# Nanobody mutations at a helical surface of a GatB/YqeY domain

The target is a GatB/YqeY domain-containing protein from Anaerolineae, and the sequence studied may represent a single domain of it. The site is a largely helical surface that mixes acidic, small polar and hydrophobic side chains.

Target sequence: MNTQTQEPIRERLKIGLKAAMKARQHEVVSVLRSALSAIDNAEAVPLDASMVAVVGRLNEVARKELSEEQMRAIVQTEVDALKSSIADYQTLGKAEEAEQLQTQWEALNQYLF

Starting nanobody (VHH) sequence: QVQLQESGGGLVQAGGSLRLSCKASGIIFSLAMMTWYRQAPGKERELVALINSDGGTATVDSVKGRFTISRDNVQNTVYLEMNNLKPEDTAVYYCNARVFFAGKQYWGQGTQVTVSS

The predicted pose of the binder on its target:
């Protein structure tokens, strides 16, 4: 159930990024920037640069704004990659590396709720 | 378009050696953490070894001392040197890349390693 006061995930990520920067939480800044970049990349890049040159406006049409569901799927993909890396580091007994990634996972995963 | 292509698998007798390669394209390879996994028939996929972007490596205990992971950032390739191979090393070996700035992970198609007794 989504509340009516909840902003789109992109905006929530941007607000969280600013807060993490002010708090100097470098690991959190890194993961939130990564998620925002992944969303921006999914919207910005056409399939082929030559298609952009031929159509002139294909970028705008071909890349209609991502839906909230699509943006959440991109964030989910990042959360899954973090979870896999945490599991790998835990298997290897590298607790410090796993804890750093756990912090990043927690910071990003909260935006999926 | 990101592609990971494994090669170097095959049939080898116990005690033998193989060198797996995984060539990457479409990513900034020097920023990637590269990982080898393997999956034997009827078993879950398991971690074998990883190498960080800074060159730090780790291997699971079952292959420690026998397998070595390395990378060549000029050739955009990660390697798995497998020595003193045992029948229990028989599996499909998968290459995986994670680039945290891109927020995605990528998989190769796998290469079969078969170790006969």
């Amino acid at each position: 159930m989504n509340t009516q006061t909840q902003e789109p995930i992109r905006e929530r990520l941007k607000i969280g990024l600013k807060a993490a920067m002010k708090a100097r939480q470098h690991e959190v800044v890194s993961v939130l920037r990564s998620a925002l970049s992944a969303i921006d990349n999914a919207e910005a890049v056409p399939l082929d640069a030559s298609m952009v040159a031929v159509v002139g406006r294909l970028n705008e049409v071909a890349r209609k704004e991502l839906s909230e569901e699509q943006m959440r799927a991109i964030v989910q993909t990042e959360v899954d990659a973090l979870k896999s890396s945490i599991a790998d580091y835990q298997t290897l007994g590298k607790a410090e590396e796993a804890e750093q990634l756990q912090t990043q996972w927690e910071a990003l995963n909260q935006y999926l709720f | 378009q990101v592609q990971l292509q494994e090669s170097g698998g095959g049939l080898v007798q116990a005690g033998g050696s193989l060198r797996l390669s995984c060539k990457a394209s479409g990513i900034i390879f020097s920023l990637a953490m590269m990982t080898w996994y393997r999956q034997a028939p009827g078993k879950e996929r398991e971690l074998v070894a990883l190498i960080n972007s800074d060159g730090g490596t780790a291997t699971v205990d079952s292959v420690k001392g026998r397998f070595t992971i390395s990378r060549d950032n000029v050739q955009n390739t990660v390697y798995l040197e497998m020595n003193n191979l045992k029948p229990e090393d028989t599996a499909v070996y998968y290459c995986n890349a994670r680039v945290f700035f891109a927020g995605k992970q990528y998989w190769g198609q796998g290469t079969q390693v078969t170790v006969s007794s």

Residues are numbered sequentially along each chain, without an antibody numbering scheme. All structures are predicted, and the binding outcomes are computed from them rather than measured. Each mutant is made from, and compared with, the best design so far, called the working design.

## CDR3 and its neighbouring loops

Binding after Leu50Arg in CDR2 and Gln105Arg in CDR3 is predicted to deteriorate. Neither the starting nanobody nor this mutant can be placed reliably on the target, so contacts cannot explain the difference. The starting sequence remains the working design.

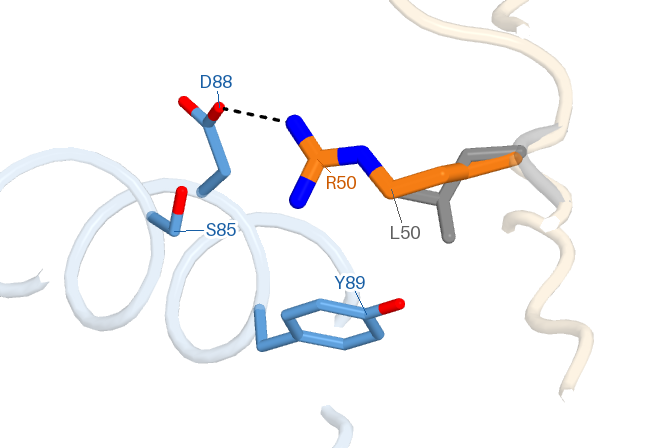
Leu50Arg near target Ser85, Asp88 and Tyr89, with the old binder laid onto the new pose, the old side chain gray, the new one orange and target residues blue. These views use one predicted model apiece and draw its polar contacts as dashes; the text counts only contacts that most of the models share.

In terms of predicted binding, Leu31Arg in CDR1 with Phe101Gly in CDR3 is a large improvement, and this mutant becomes the working design. A defined complex emerges, in which the Gly101 backbone hydrogen-bonds to the backbone of target Ala38 and to target Asn41 and Glu78. Binder Arg31 makes no consistent contact. Removing the phenyl ring plausibly lets the loop's main chain approach the helices, although the pair does not separate the effects of its mutations.

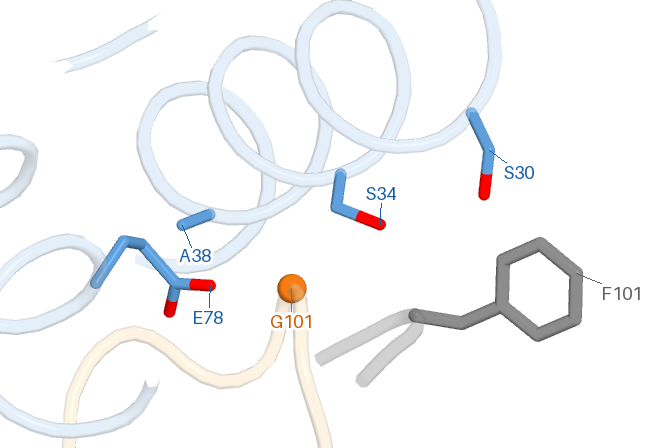
Phe101Gly with target Ser30, Ser34, Ala38 and Glu78.

Swapping in Asn52Phe in CDR2 and Phe100His in CDR3 is predicted to leave a much weaker binder, with no dependable placement. In the working design, Asn52 only grazes target Tyr89, while Phe100 rests against target Ala81 and Leu82. The more polar histidine may suit that hydrophobic patch poorly, but added bulk at position 52 could also be responsible.

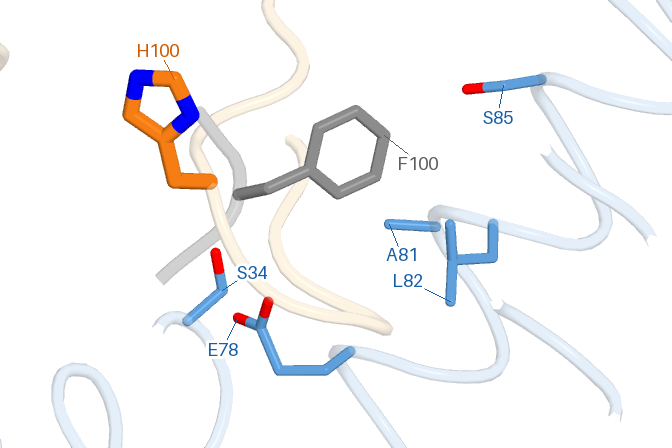
Phe100His, laid onto the earlier design's pose, with target Glu78, Ala81, Leu82 and Ser85.

## The CDR3 tip and its flanks

Gly101Phe with Gly103Ser is expected to weaken binding greatly. Both glycines hydrogen-bond to target Glu78 through their backbones in the working design, whereas the mutant has no well-defined binding mode. Restoring Phe101 may obstruct this close approach, though Ser103 may contribute.

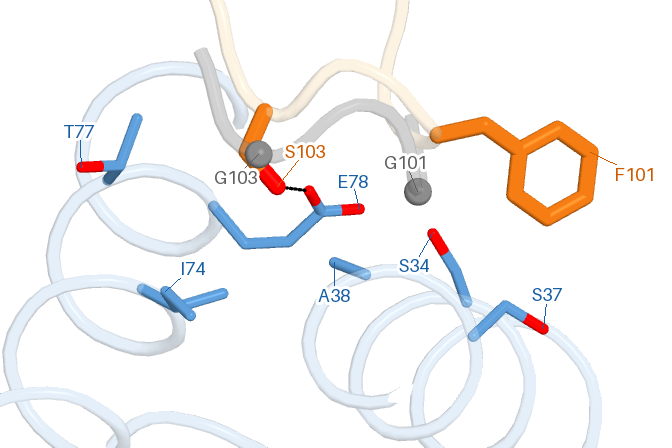
Gly101Phe and Gly103Ser with target Ser34, Ala38, Thr77 and Glu78.

Modelled binding after Asn52Gly and Gly101Lys deteriorates sharply. The nanobody no longer settles convincingly on the target. Because Asn52 has only a marginal contact with target Tyr89, disruption of the Gly101 backbone bonds seems the likelier cause, but this pair alone cannot establish that.

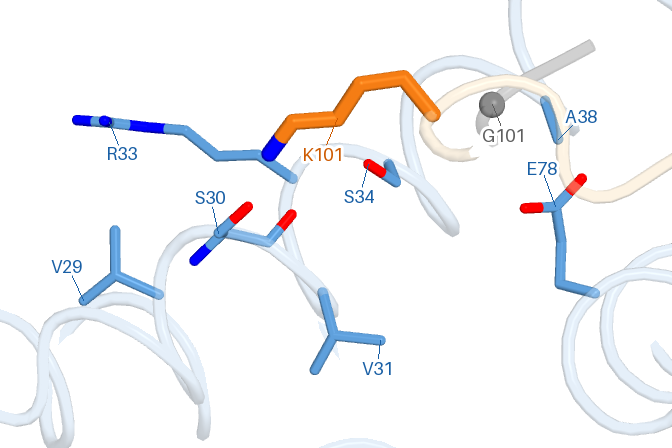
Gly101Lys in the double mutant, laid onto the earlier design's pose, with target Arg33, Ser34, Ala38 and Glu78.

Gly101Lys alone is a large step backward in predicted binding. Even with Asn52 intact, the placement becomes uncertain, so the lysine is sufficient for the loss. A long side chain probably cannot fit where the glycine meets target Ala38, Asn41 and Glu78, even when its charge complements the glutamate.

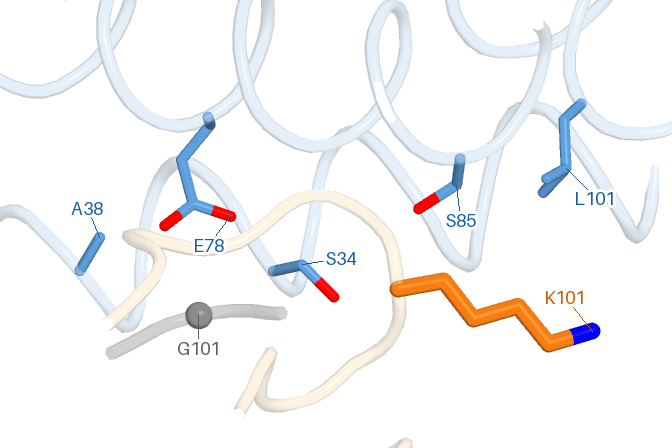
Gly101Lys alone, laid onto the earlier design's pose, with target Ser34, Ala38 and Glu78.

Introducing Arg98Lys and Lys104Arg on the flanks of CDR3 is predicted to leave an about equally good binder, and the working design is kept. Arg98 lies against target Ser84 and Ser85 and forms a salt bridge with target Asp88; Lys98 instead leans on target Ala81. Binder Met33 also loses its packing against target Ser85, while either residue at 104 only skims target Thr77 and Glu78. The contacts do not explain why these losses cost so little.

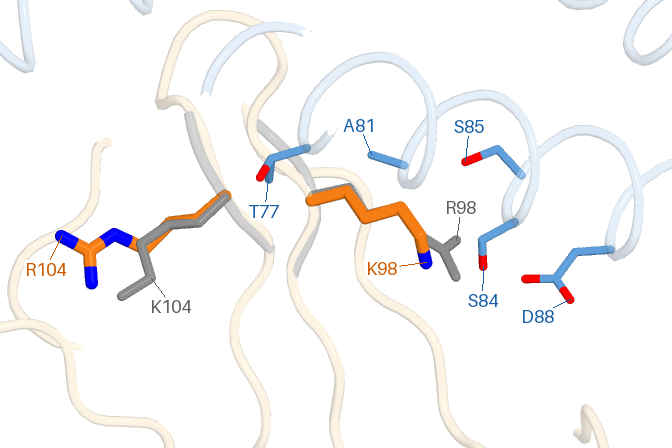
Arg98Lys and Lys104Arg with target Thr77, Ala81, Ser84, Ser85 and Asp88.

Thr59Ala in CDR2 with Gly103Leu is expected to weaken binding severely. Position 59 keeps its faint contact with target Leu92, but Leu103 merely brushes target Glu78, where glycine makes a backbone hydrogen bond. Leucine may be too bulky or too conformationally restricted for this turn, although its effect is not isolated.

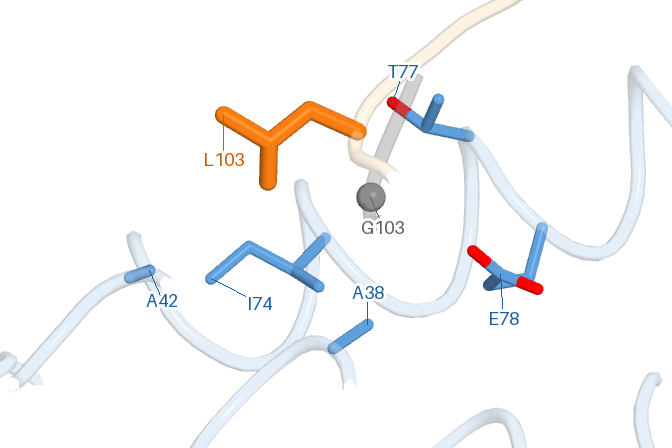
Gly103Leu with target Ala38, Ala42, Ile74, Thr77 and Glu78.

Computed binding after Ala102Leu and Gly103Ser deteriorates greatly. Ser103 keeps the backbone bond to target Glu78 and adds packing against target Thr77. Leu102 stays loosely in touch with target Asn41 and Glu78 but loses alanine's light contact with Ala38. These modest changes do not account for the loss, and strain in the enlarged loop tip is only a possibility.

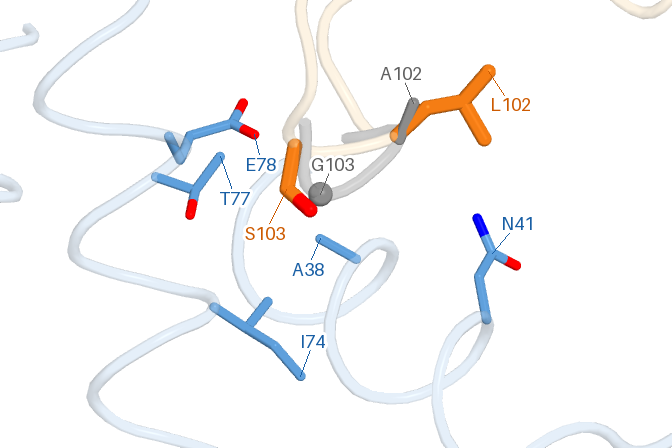
Ala102Leu and Gly103Ser with target Ala38, Asn41, Thr77 and Glu78.

For predicted binding, Gly101Ser is a step backward from the working design. The backbone bonds to target Ala38, Asn41 and Glu78 give way to a backbone bond with target Ser34, about a helical turn from Ala38. Even a small side chain appears to displace the loop.

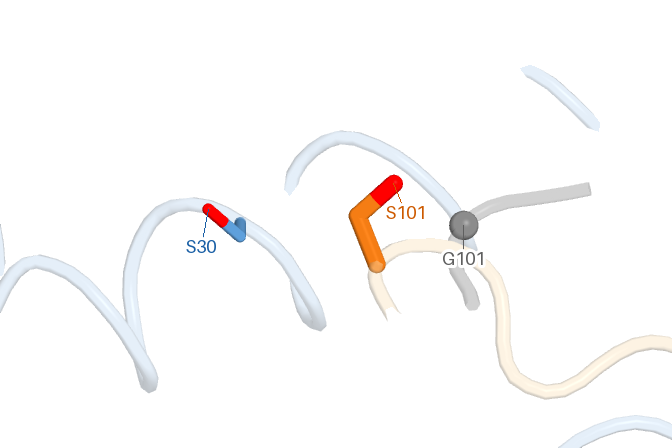
Gly101Ser near target Ser30, with the old binder laid onto the new pose.

Swapping in Gly101Arg yields a weaker predicted binder. Arg101 finds no stable partner on the target, and the damage spreads: Phe100 leaves target Ala81 and Leu82, and Gly103 loses its bond to target Glu78. Glycine at 101 thus seems to help seat its neighbours too, and it stays in the working design.

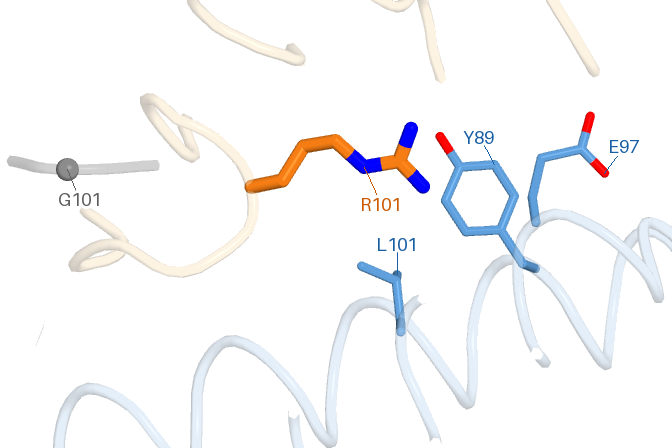
Gly101Arg with target Tyr89, Glu97 and Leu101, with the old binder laid onto the new pose.

## The CDR2 face

Gly56Leu in CDR2 with Lys104Arg in CDR3 is expected to improve binding, and both mutations enter the working design. Gly56 has no persistent contact, whereas Leu56 lies against target Glu97, presumably along the nonpolar stem of the glutamate. Arg104, like the lysine, only skims target Thr77 and Glu78. The new packing is a plausible source of the gain, but neither mutation is tested alone.

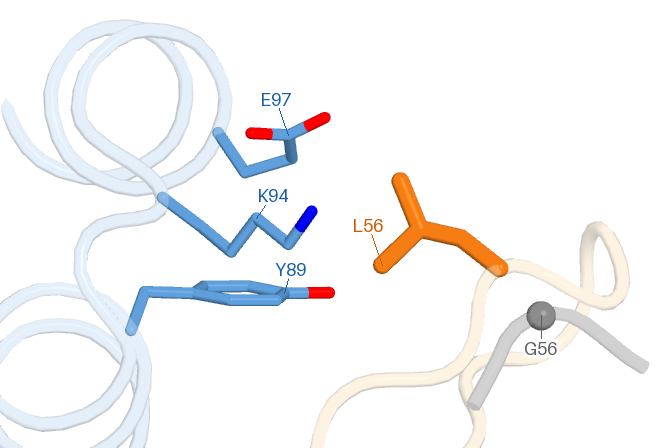
Gly56Leu with target Tyr89, Lys94 and Glu97.

Binding after Ala58Phe in CDR2 and Ala102Asn in CDR3 is predicted to deteriorate. Phe58 keeps alanine's packing against target Leu92 and Lys94 and adds Tyr89, while position 102 stays in marginal contact with target Glu78. Elsewhere, Gly101 gains a backbone hydrogen bond to target Ser34, and Gln105 bonds to target Ser84. However, Asn52 loses the hydrogen bond it now makes to target Tyr89, and Leu56 parts from target Glu97. The ring may win its contact at its neighbours' expense, though Asn102 could share the blame.

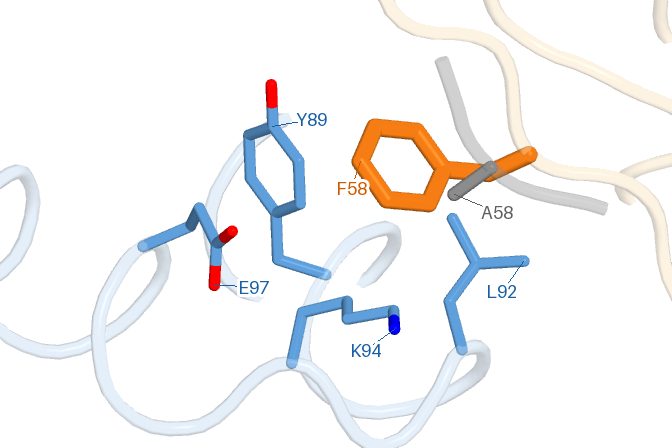
Ala58Phe with target Tyr89, Leu92, Lys94 and Glu97.

In terms of modelled binding, Leu50Lys with Gly103Asn is a major step backward, leaving no trustworthy complex. In the working design, Leu50 sits against target Tyr89 and Leu92, and the Gly103 backbone bonds to target Glu78. A charge in that hydrophobic patch, a side chain in the CDR3 turn, or both could explain the result.

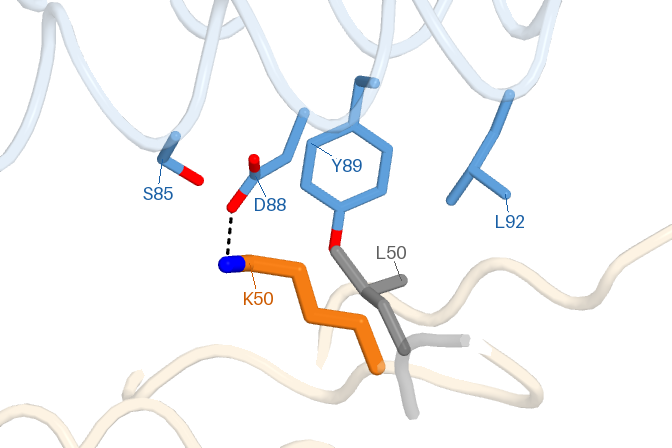
Leu50Lys with target Ser85, Asp88, Tyr89 and Leu92.

## CDR1 and the interface rim

Swapping in Met34Val in CDR1 is predicted to give a stronger binder, which becomes the working design. Neither side chain makes steady contact with the target, so the contacts offer no explanation. This position usually faces the nanobody core, and valine may subtly alter how the loops are supported.

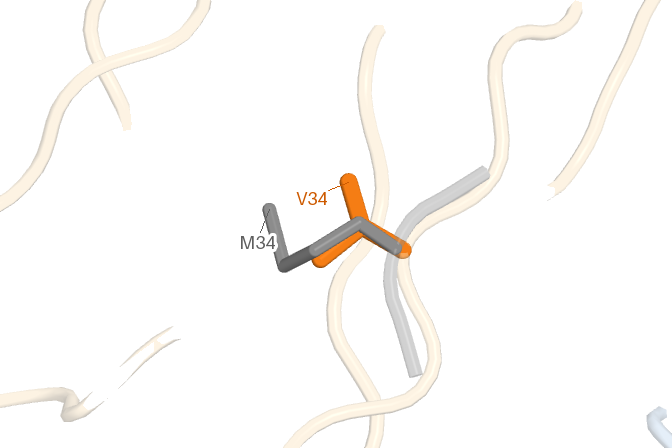
Met34Val in the binder, with no target residue close enough to be drawn.

Gln105Asn in CDR3 is expected to leave binding about as it is, and is not carried forward. Glutamine grazes target Asp80, Ala81 and Ser84, whereas the shorter asparagine grazes target Thr77, and binder Arg98 gains a hydrogen bond to target Ser84. Neither amide appears to contribute much at this rim position.

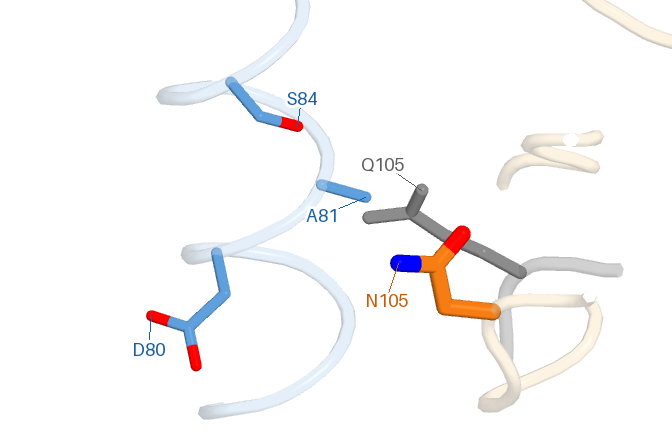
Gln105Asn with target Asp80, Ala81 and Ser84.

## Across CDR2 and CDR3

Predicted binding after Leu50Pro and Phe100Ile deteriorates sharply, and the nanobody's placement becomes unreliable. The pair alters both the Leu50 contact with target Tyr89 and Leu92 and the Phe100 contact with target Ala81 and Leu82. Proline may distort its strand, and branched isoleucine may not cover the same surface as a flat ring, but their shares are unresolved.

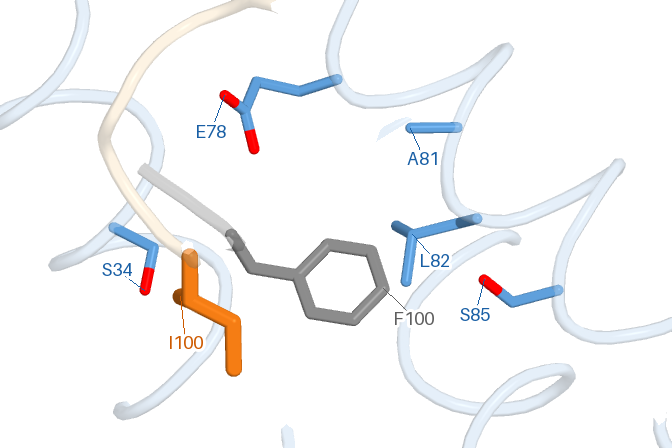
Phe100Ile with target Glu78, Ala81, Leu82 and Ser85.

Leu56Val with Gly101Ala is a large step backward in computed binding. The shorter Val56 only brushes target Lys94 and Glu97. Ala101 trades the backbone bonds to target Ala38 and Glu78 for a bond to target Ser34, much as serine does. New packing of binder Leu50 against target Asp88 and binder Val60 against target Leu92 does not compensate. Even a methyl group may shift the CDR3 tip, although reduced reach at 56 could add to the loss.

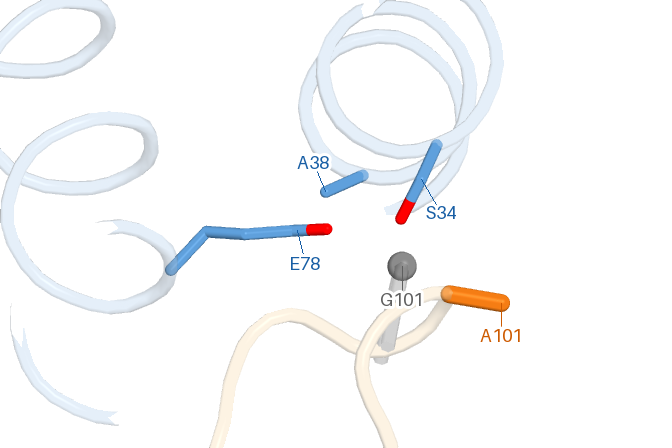
Gly101Ala with target Ser34, Ala38 and Glu78.

## The whole interface

The best design overall carries Leu31Arg, Met34Val, Gly56Leu, Phe101Gly and Lys104Arg. It is predicted to bind far better than the starting nanobody, through a confidently modelled interface.

Final sequence: QVQLQESGGGLVQAGGSLRLSCKASGIIFSRAMVTWYRQAPGKERELVALINSDGLTATVDSVKGRFTISRDNVQNTVYLEMNNLKPEDTAVYYCNARVFGAGRQYWGQGTQVTVSS

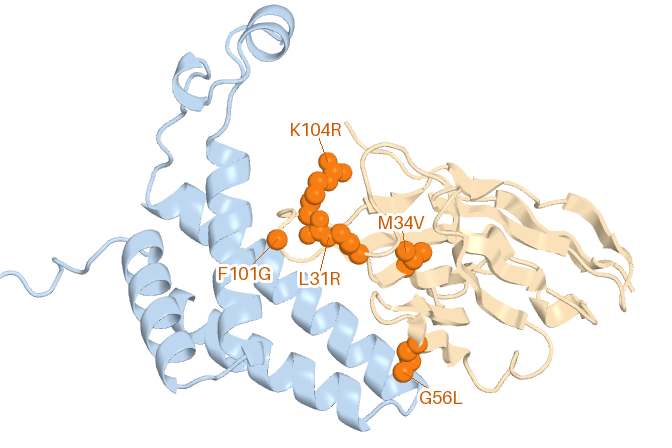
The final complex, with the target pale blue, the binder pale orange and side chains that differ from the start as orange spheres.

The predictions favor a compact CDR3 tip that binds through its backbone, with Gly101 reaching target Ala38 and Glu78 and Gly103 also engaging Glu78. The case for glycine is firmest at 101, where every replacement fares worse; replacements at 103 also fare badly, but always with a second mutation. Beside the tip, aromatic Phe100 covers target Ala81 and Leu82. Arg98 hydrogen-bonds to target Ser85 and pairs with target Asp88, although lysine is tolerated there alongside Lys104Arg.

The rest of the favored interface is largely hydrophobic. Binder Met33, Leu47, Leu50 and Ala58 together cover the target helix from Ser85 to Leu92, and Leu56 extends to target Glu97. Polar groups border this patch, with framework Tyr37 hydrogen-bonding to target Asp88 and binder Asn52 to target Tyr89. Away from the contact surface, valine is preferred to methionine at binder position 34.

Above all, the predictions argue against a side chain at binder position 101. On the weaker evidence of paired mutations, they also discourage bulk at 58, 102 and 103, charge or proline at 50, and loss of the phenyl ring at 100.